# Changing a minibinder against AhpD

The target is alkyl hydroperoxide reductase AhpD from Bacteroidota, possibly one domain of it.

Target sequence: MTTLSAPNQLLEDASSRYLRDMRVNLNSIFELENINKKEAALLGVAIAANGRNERTLSYFTEAAREHGATTEEIGDAVACASLLSANNVLYRFRHFTEKDTYEQLPARIKMNIMMNPVLGKEFFELVSLAVSAVNGCERCVKAHEASLLQLGTREERIFESIRVAAIVESVNKVF

Starting binder: MSKEEREAFERAVKYLKEKEGIEFNELQYEDALDNYESADVELDDGLFDNTVWFVRFFYITFVQ

In silico complex, binder last:
Amino acid sequence: MTTLSAPNQLLEDASSRYLRDMRVNLNSIFELENINKKEAALLGVAIAANGRNERTLSYFTEAAREHGATTEEIGDAVACASLLSANNVLYRFRHFTEKDTYEQLPARIKMNIMMNPVLGKEFFELVSLAVSAVNGCERCVKAHEASLLQLGTREERIFESIRVAAIVESVNKVF
Amino acid sequence: MSKEEREAFERAVKYLKEKEGIEFNELQYEDALDNYESADVELDDGLFDNTVWFVRFFYITFVQ
Repeated sequence: MTTLSAPNQLLEDASSRYLRDMRVNLNSIFELENINKKEAALLGVAIAANGRNERTLSYFTEAAREHGATTEEIGDAVACASLLSANNVLYRFRHFTEKDTYEQLPARIKMNIMMNPVLGKEFFELVSLAVSAVNGCERCVKAHEASLLQLGTREERIFESIRVAAIVESVNKVF
Repeated sequence: MSKEEREAFERAVKYLKEKEGIEFNELQYEDALDNYESADVELDDGLFDNTVWFVRFFYITFVQ
């Protein structure tokens, strides 16, 4: 398996003319000012896992390892996508129905990963926000953005994480 | 769950209610506590801060 060049090779070989923007965009997420290369790869892992795309997941897992991510950090990103996918369903349901009964009932979903996230508190929440944005949970996005700002996260860093999520999701859709 | 863990949880819930207006009904509180109990909390200098973060994150993901 090739390393960081695998997505570029795939795009050039199979559909270069029609997916040129995708190739350029995919490369760009590793040149951000407020998201380092390891973080971009780990965001890619989470979004790929969220979309259940094995090819994209394999690529970003390899990229994450190339940039120093541990197996535990990669697992944490996947677990985050899983947890937030559950949360996103629950909150969208509550939002759509607007019934006090559902707002008051307990979720009874475990989030043990959250006590000591290997990714660290701030980045775990940034991944949580990105997953929630892809899944279209307005309440989740608002809550995570507010929490990140309270932690001191810069808006530029938040927006760059969303750009990563958007680009990775575009790859998820065609590969 | 240890006495120290229970006290940290209770303190975190009180802190978040007083500082941020975060409130749990009885069933949500028990859900949060059960979740916290299963999380293998570490008894170090960061216990309170980590517990506050955990309880806040639980609230924003499963309660509000």

Every structure and outcome here comes from computational prediction, not from experiment.

## S to T at position 38, F to W at position 58, F to V at position 62

The starting binder is the first template. Its S38 hydrogen-bonds to target N112, F58 touches target M111, and F62 nestles among target L83, N87, A107, I109 and M111. How does changing all three fare?

Prediction: The candidate underperforms in silico and is dropped. It cannot be placed confidently on the target, perhaps because valine underfills the space around position 62, though no change is isolated.

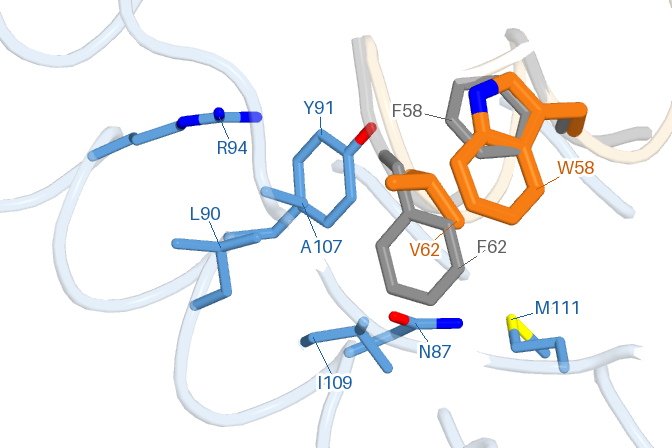
F to V at position 62 and F to W at position 58, with old side chains gray, new ones orange, and target residues including I109 and M111 blue. Dashes in these pictures mark polar contacts in a single prediction; the description keeps to bonds found in a majority of the models.

## D to Q at position 31, S to R at position 38, W to Q at position 53

Binder D31 hydrogen-bonds to the target backbone at A107 and R108, S38 bonds to target N112, and W53 covers target M114, P117 and K121. What do these polar replacements do?

Prediction: They underperform in silico, leaving the template unchanged. No reliable arrangement emerges, so the cause is unresolved.

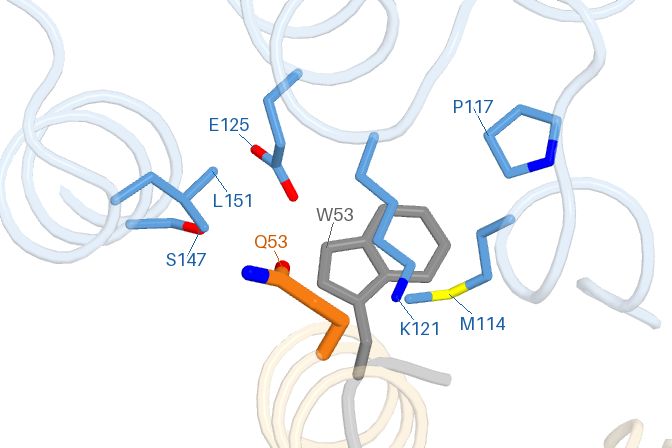
W to Q at position 53, with target M114, P117 and K121.

## D to N at position 34

Binder D34 forms a salt bridge with target K110. Does its charge matter?

Prediction: The candidate roughly matches the template and is not kept. N34 only grazes target K110, suggesting that the bridge contributes little.

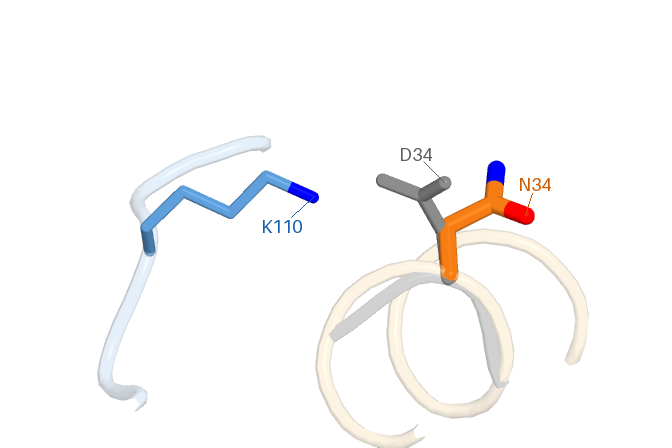
D to N at position 34, with target K110.

## S to P at position 38

Binder S38 hydrogen-bonds to target N112. What happens without its hydroxyl?

Prediction: Performance is about level in silico, so serine stays. Proline touches target M115 and binder E37 gains a salt bridge to target K110, possibly offsetting the lost bond and some lost packing.

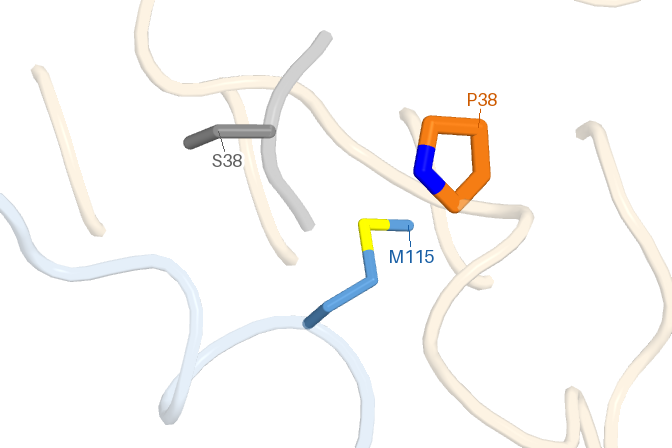
S to P at position 38, with target M115 and the old binder overlaid on the new pose.

## F to S at position 58

Binder F58 rests against target M111. How does a small polar residue compare?

Prediction: Serine underperforms in silico and is discarded. The binder's placement becomes uncertain, probably because serine cannot replace the ring's nonpolar bulk.

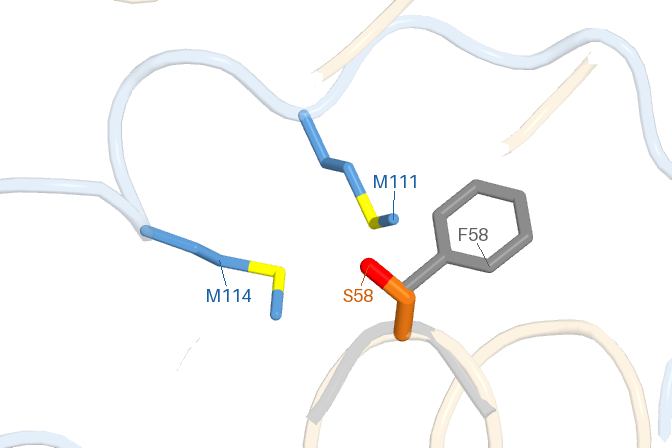
F to S at position 58, with target M111 and M114.

## S to E at position 38, A to L at position 39, F to E at position 54

Binder S38 bonds to target N112, A39 touches target M115, and F54 lies across target M111, M114 and M115. What follows from two acids and a leucine?

Prediction: In silico, the trio underperforms and is set aside. The modelled complex is unreliable; putting charge against methionines is one plausible cause.

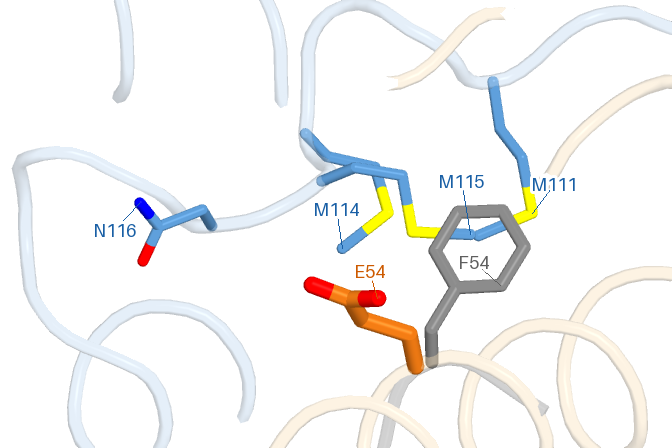
F to E at position 54, with target M111, M114 and M115.

## F to L at position 54

Binder F54 spans those same methionines. How does another hydrophobic residue fare?

Prediction: Leucine underperforms in silico, so phenylalanine remains. No dependable pose results, suggesting that this patch needs the ring's size or shape as well as hydrophobicity.

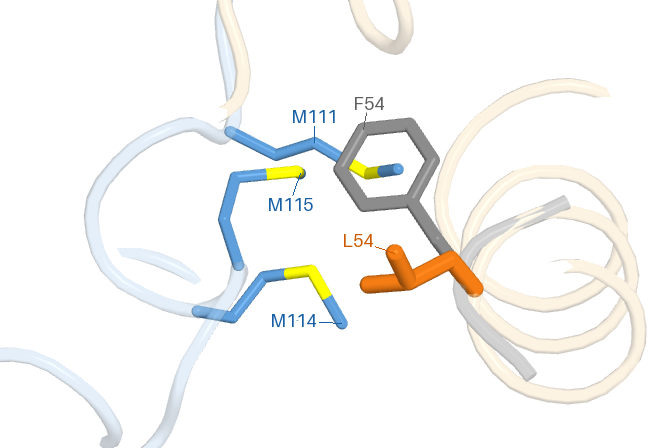
F to L at position 54, with target M111, M114 and M115.

## W to F at position 53, F to M at position 57, T to M at position 61

Binder W53 covers target M114, P117 and K121; F57 meets target M111, M114, F124, E125 and H144; T61 contacts target N87. What does redistributing their bulk do?

Prediction: This candidate far outperforms the template in silico and replaces it. F53 retains target K121, and M57 retains target M114 and E125. M61 keeps the backbone bond to target N87 while reaching target L83, L84, M111 and M114. Its long, flexible side chain plausibly fills nonpolar space that threonine cannot, but the gain belongs to the three changes together.

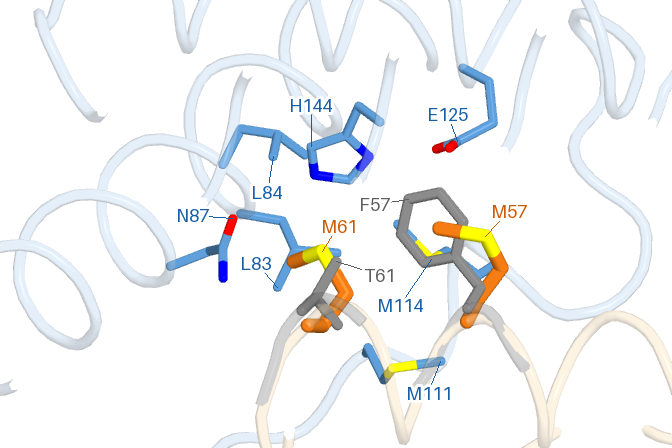
T to M at position 61 and F to M at position 57, with target L83, L84, M111 and M114.

## R to L at position 56

Binder R56 only brushes target Q150. Does replacing it matter?

Prediction: The change underperforms in silico and is dropped. L56 makes no consistent target contact, and the contacts do not explain the decline.

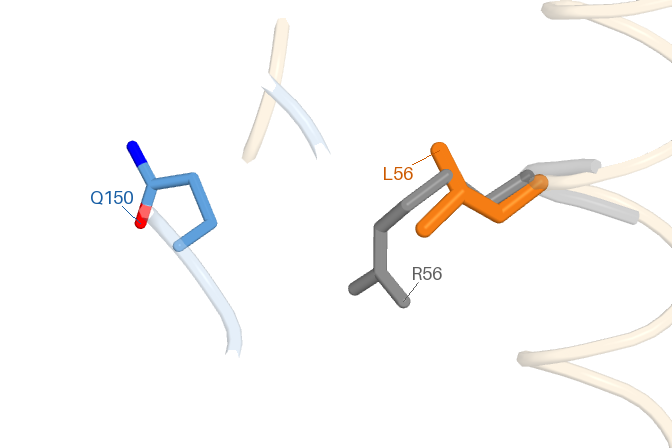
R to L at position 56, with target Q150.

## F to M at position 54, M to R at position 57, V to M at position 63

Binder F54 covers the target's methionine patch, M57 touches target M114 and E125, and V63's backbone bonds to target Y91. How does this combination compare?

Prediction: It underperforms badly in silico, and the template stands. With no trustworthy pose, the lost ring and a charge beside target M114 are only suspects.

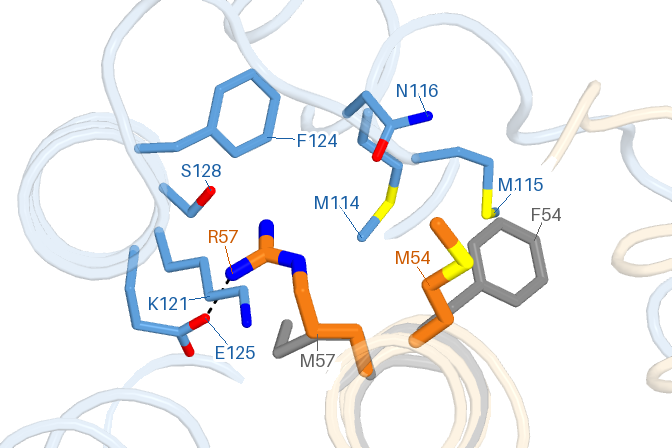
M to R at position 57 and F to M at position 54, with target M114, M115 and E125.

## D to A at position 34, F to Y at position 58, F to W at position 62

Binder D34 pairs with target K110, F58 touches target M111, and F62 contacts target A107, I109 and M111. What do larger rings and one less charge bring?

Prediction: The result is a near tie in silico, and nothing carries forward. Y58 still meets target M111, and W62 adds target L83, A86, N87 and L90, while the salt bridge and some hydrogen bonds disappear. Both sites appear to tolerate these aromatics.

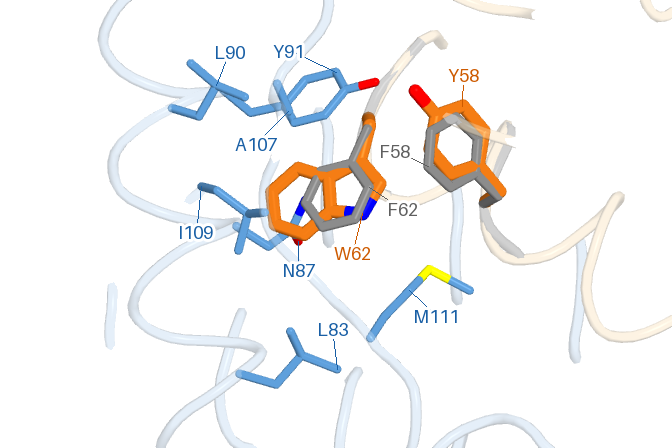
F to W at position 62 and F to Y at position 58, with target L83, L90 and M111.

## D to E at position 49

Binder D49 scarcely reaches target K121. What does a longer acid do?

Prediction: It performs comparably in silico and is not adopted. E49 forms a salt bridge with target K121, whose benefit may be cancelled by the cost of shedding water.

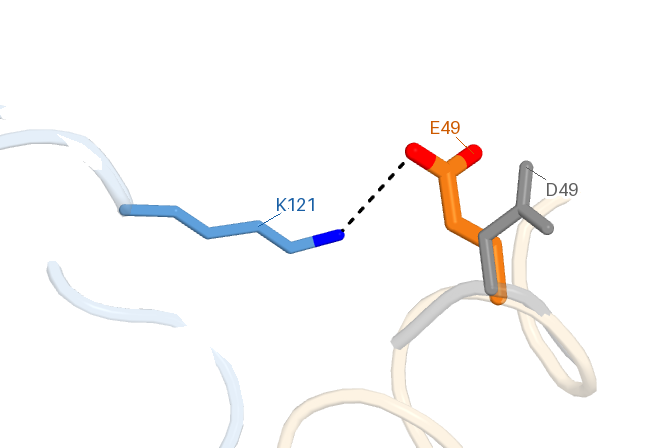
D to E at position 49, with target K121.

## E to P at position 42

E42, in a binder loop, makes glancing contact with target N116. How does proline fare here?

Prediction: Proline outperforms glutamate in silico and joins the template. P42 settles against target M115, and binder S38 gains contact with target K110. Extra nonpolar packing and a stiffer loop may both help.

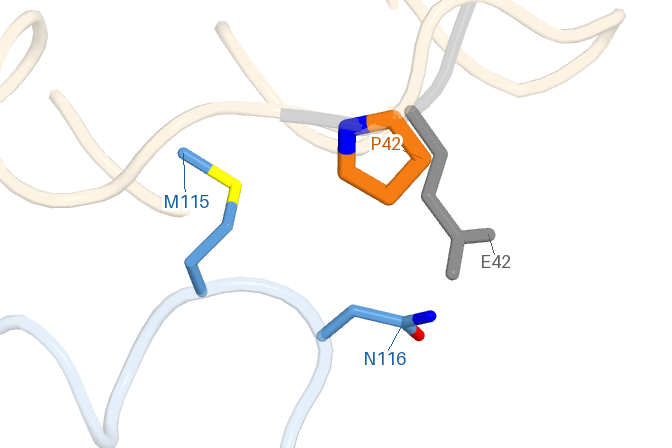
E to P at position 42, with target M115 and N116.

## F to E at position 53, F to M at position 54, F to L at position 62

Binder F53 leans on target K121, F54 on the methionine patch, and F62 on target A107, I109 and M111. What happens without these rings?

Prediction: The candidate underperforms heavily in silico and is discarded. Its placement is uncertain, plausibly reflecting lost aromatic packing.

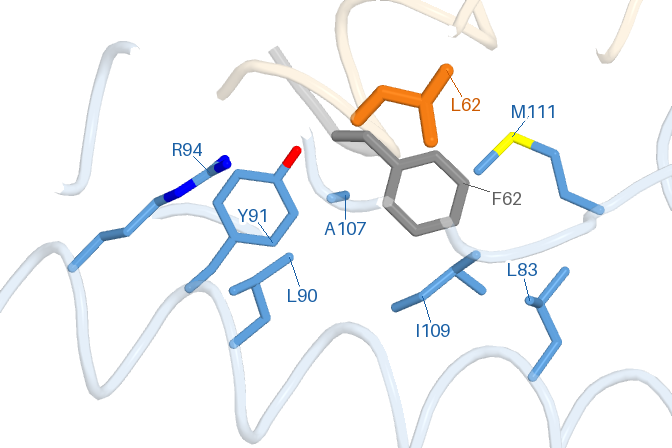
F to L at position 62, with target A107, I109 and M111.

## V to T at position 41, F to W at position 58, I to V at position 60

Binder V41 touches target M115, F58 meets target M111, and I60 skims target Y91, A143, H144 and S147. How do similar side chains compare?

Prediction: By a wide margin, they underperform in silico, and none is kept. T41 and W58 retain their partners and V60 meets target A143, but binder P42 loses target M115. The fit may shift, though no single change can be blamed.

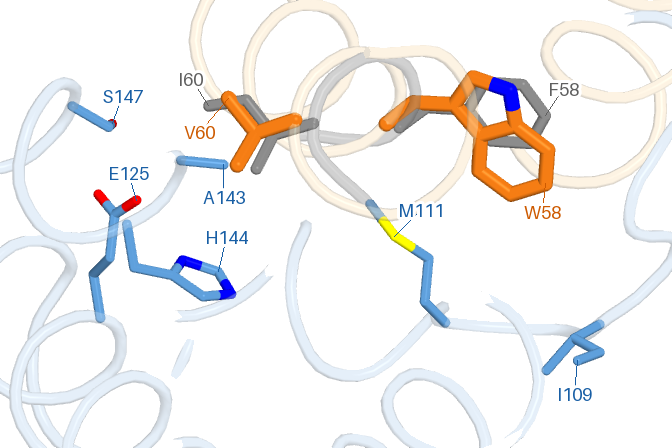
I to V at position 60 and F to W at position 58, with target M111, A143 and H144.

## I to S at position 60

Binder I60 makes only those light contacts. What does serine do there?

Prediction: It strongly underperforms in silico, so isoleucine stays. S60 merely grazes target Y91, and binder E20, Y36 and S38 lose contacts. Isoleucine's bulk may help seat its helix.

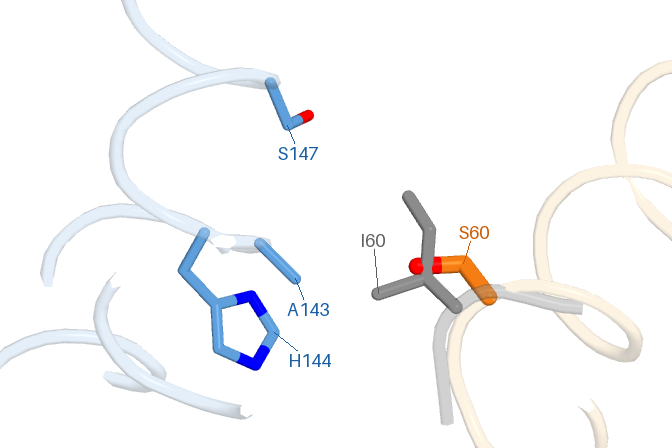
I to S at position 60, with target A143, H144 and S147.

## D to W at position 49, F to V at position 54, F to I at position 62

Binder D49 brushes target K121, while F54 and F62 both contact target M111 and its neighbors. How do a tryptophan and two branched residues fare?

Prediction: The template holds, as this candidate underperforms severely in silico. No convincing complex emerges. Valine and isoleucine may cover too little surface, although W49 could also contribute.

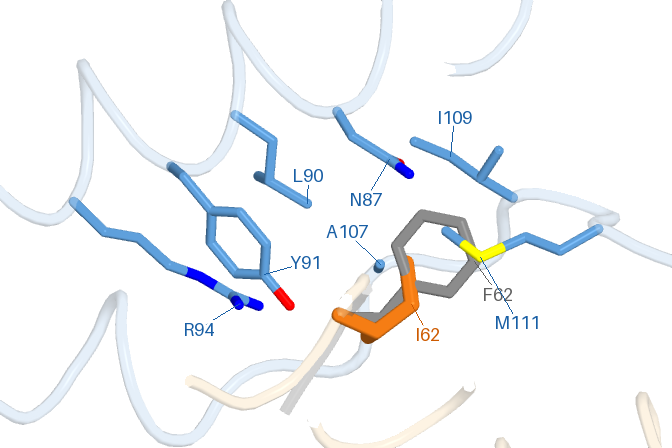
F to I at position 62, with target A107, I109 and M111.

## L to F at position 27, F to D at position 53, Q to M at position 64

Binder L27 touches target P106, F53 rests on target K121, and Q64's backbone bonds to target Y91. What is the combined effect?

Prediction: These changes greatly underperform in silico and are dropped. F27 retains target P106, D53 forms a salt bridge with target K121, and M64 adds target A143, but binder E20, Y36 and S38 lose contacts. The bridge may be a poor substitute for ring packing, though that change is not isolated.

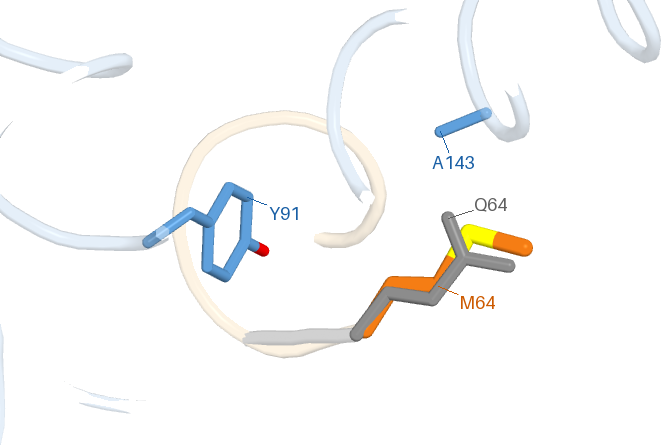
Q to M at position 64, with target Y91 and A143.

## The final design and what the predictions favor

The best design far outperforms the start in silico and has a confidently modelled interface. It carries E to P at position 42, W to F at position 53, F to M at position 57 and T to M at position 61.

Final binder: MSKEEREAFERAVKYLKEKEGIEFNELQYEDALDNYESADVPLDDGLFDNTVFFVRMFYIMFVQ

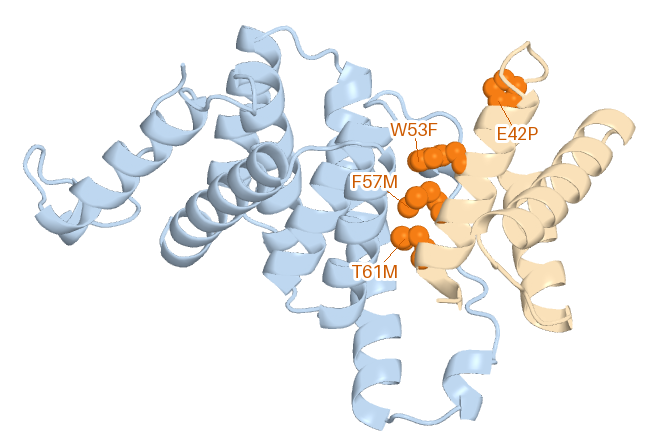
The final complex, with the target pale blue, the binder pale orange and changed side chains as orange spheres.

The predictions favor nonpolar coverage of target M111, M114 and M115: phenylalanine at binder position 54, phenylalanine or perhaps tyrosine at 58, an aromatic at 62 and proline at 42. Binder F53, M57 and M61 are favored as a set, and R56 and I60 are worth keeping despite their sparse contacts. Binder N25, Q28, D31 and N35 hydrogen-bond to the target backbone, though their individual importance is untested.

The predictions disfavor replacing the ring at binder position 54 or putting serine at 58 or 60. Salt bridges from binder positions 34 and 49 appear to add little to predicted binding.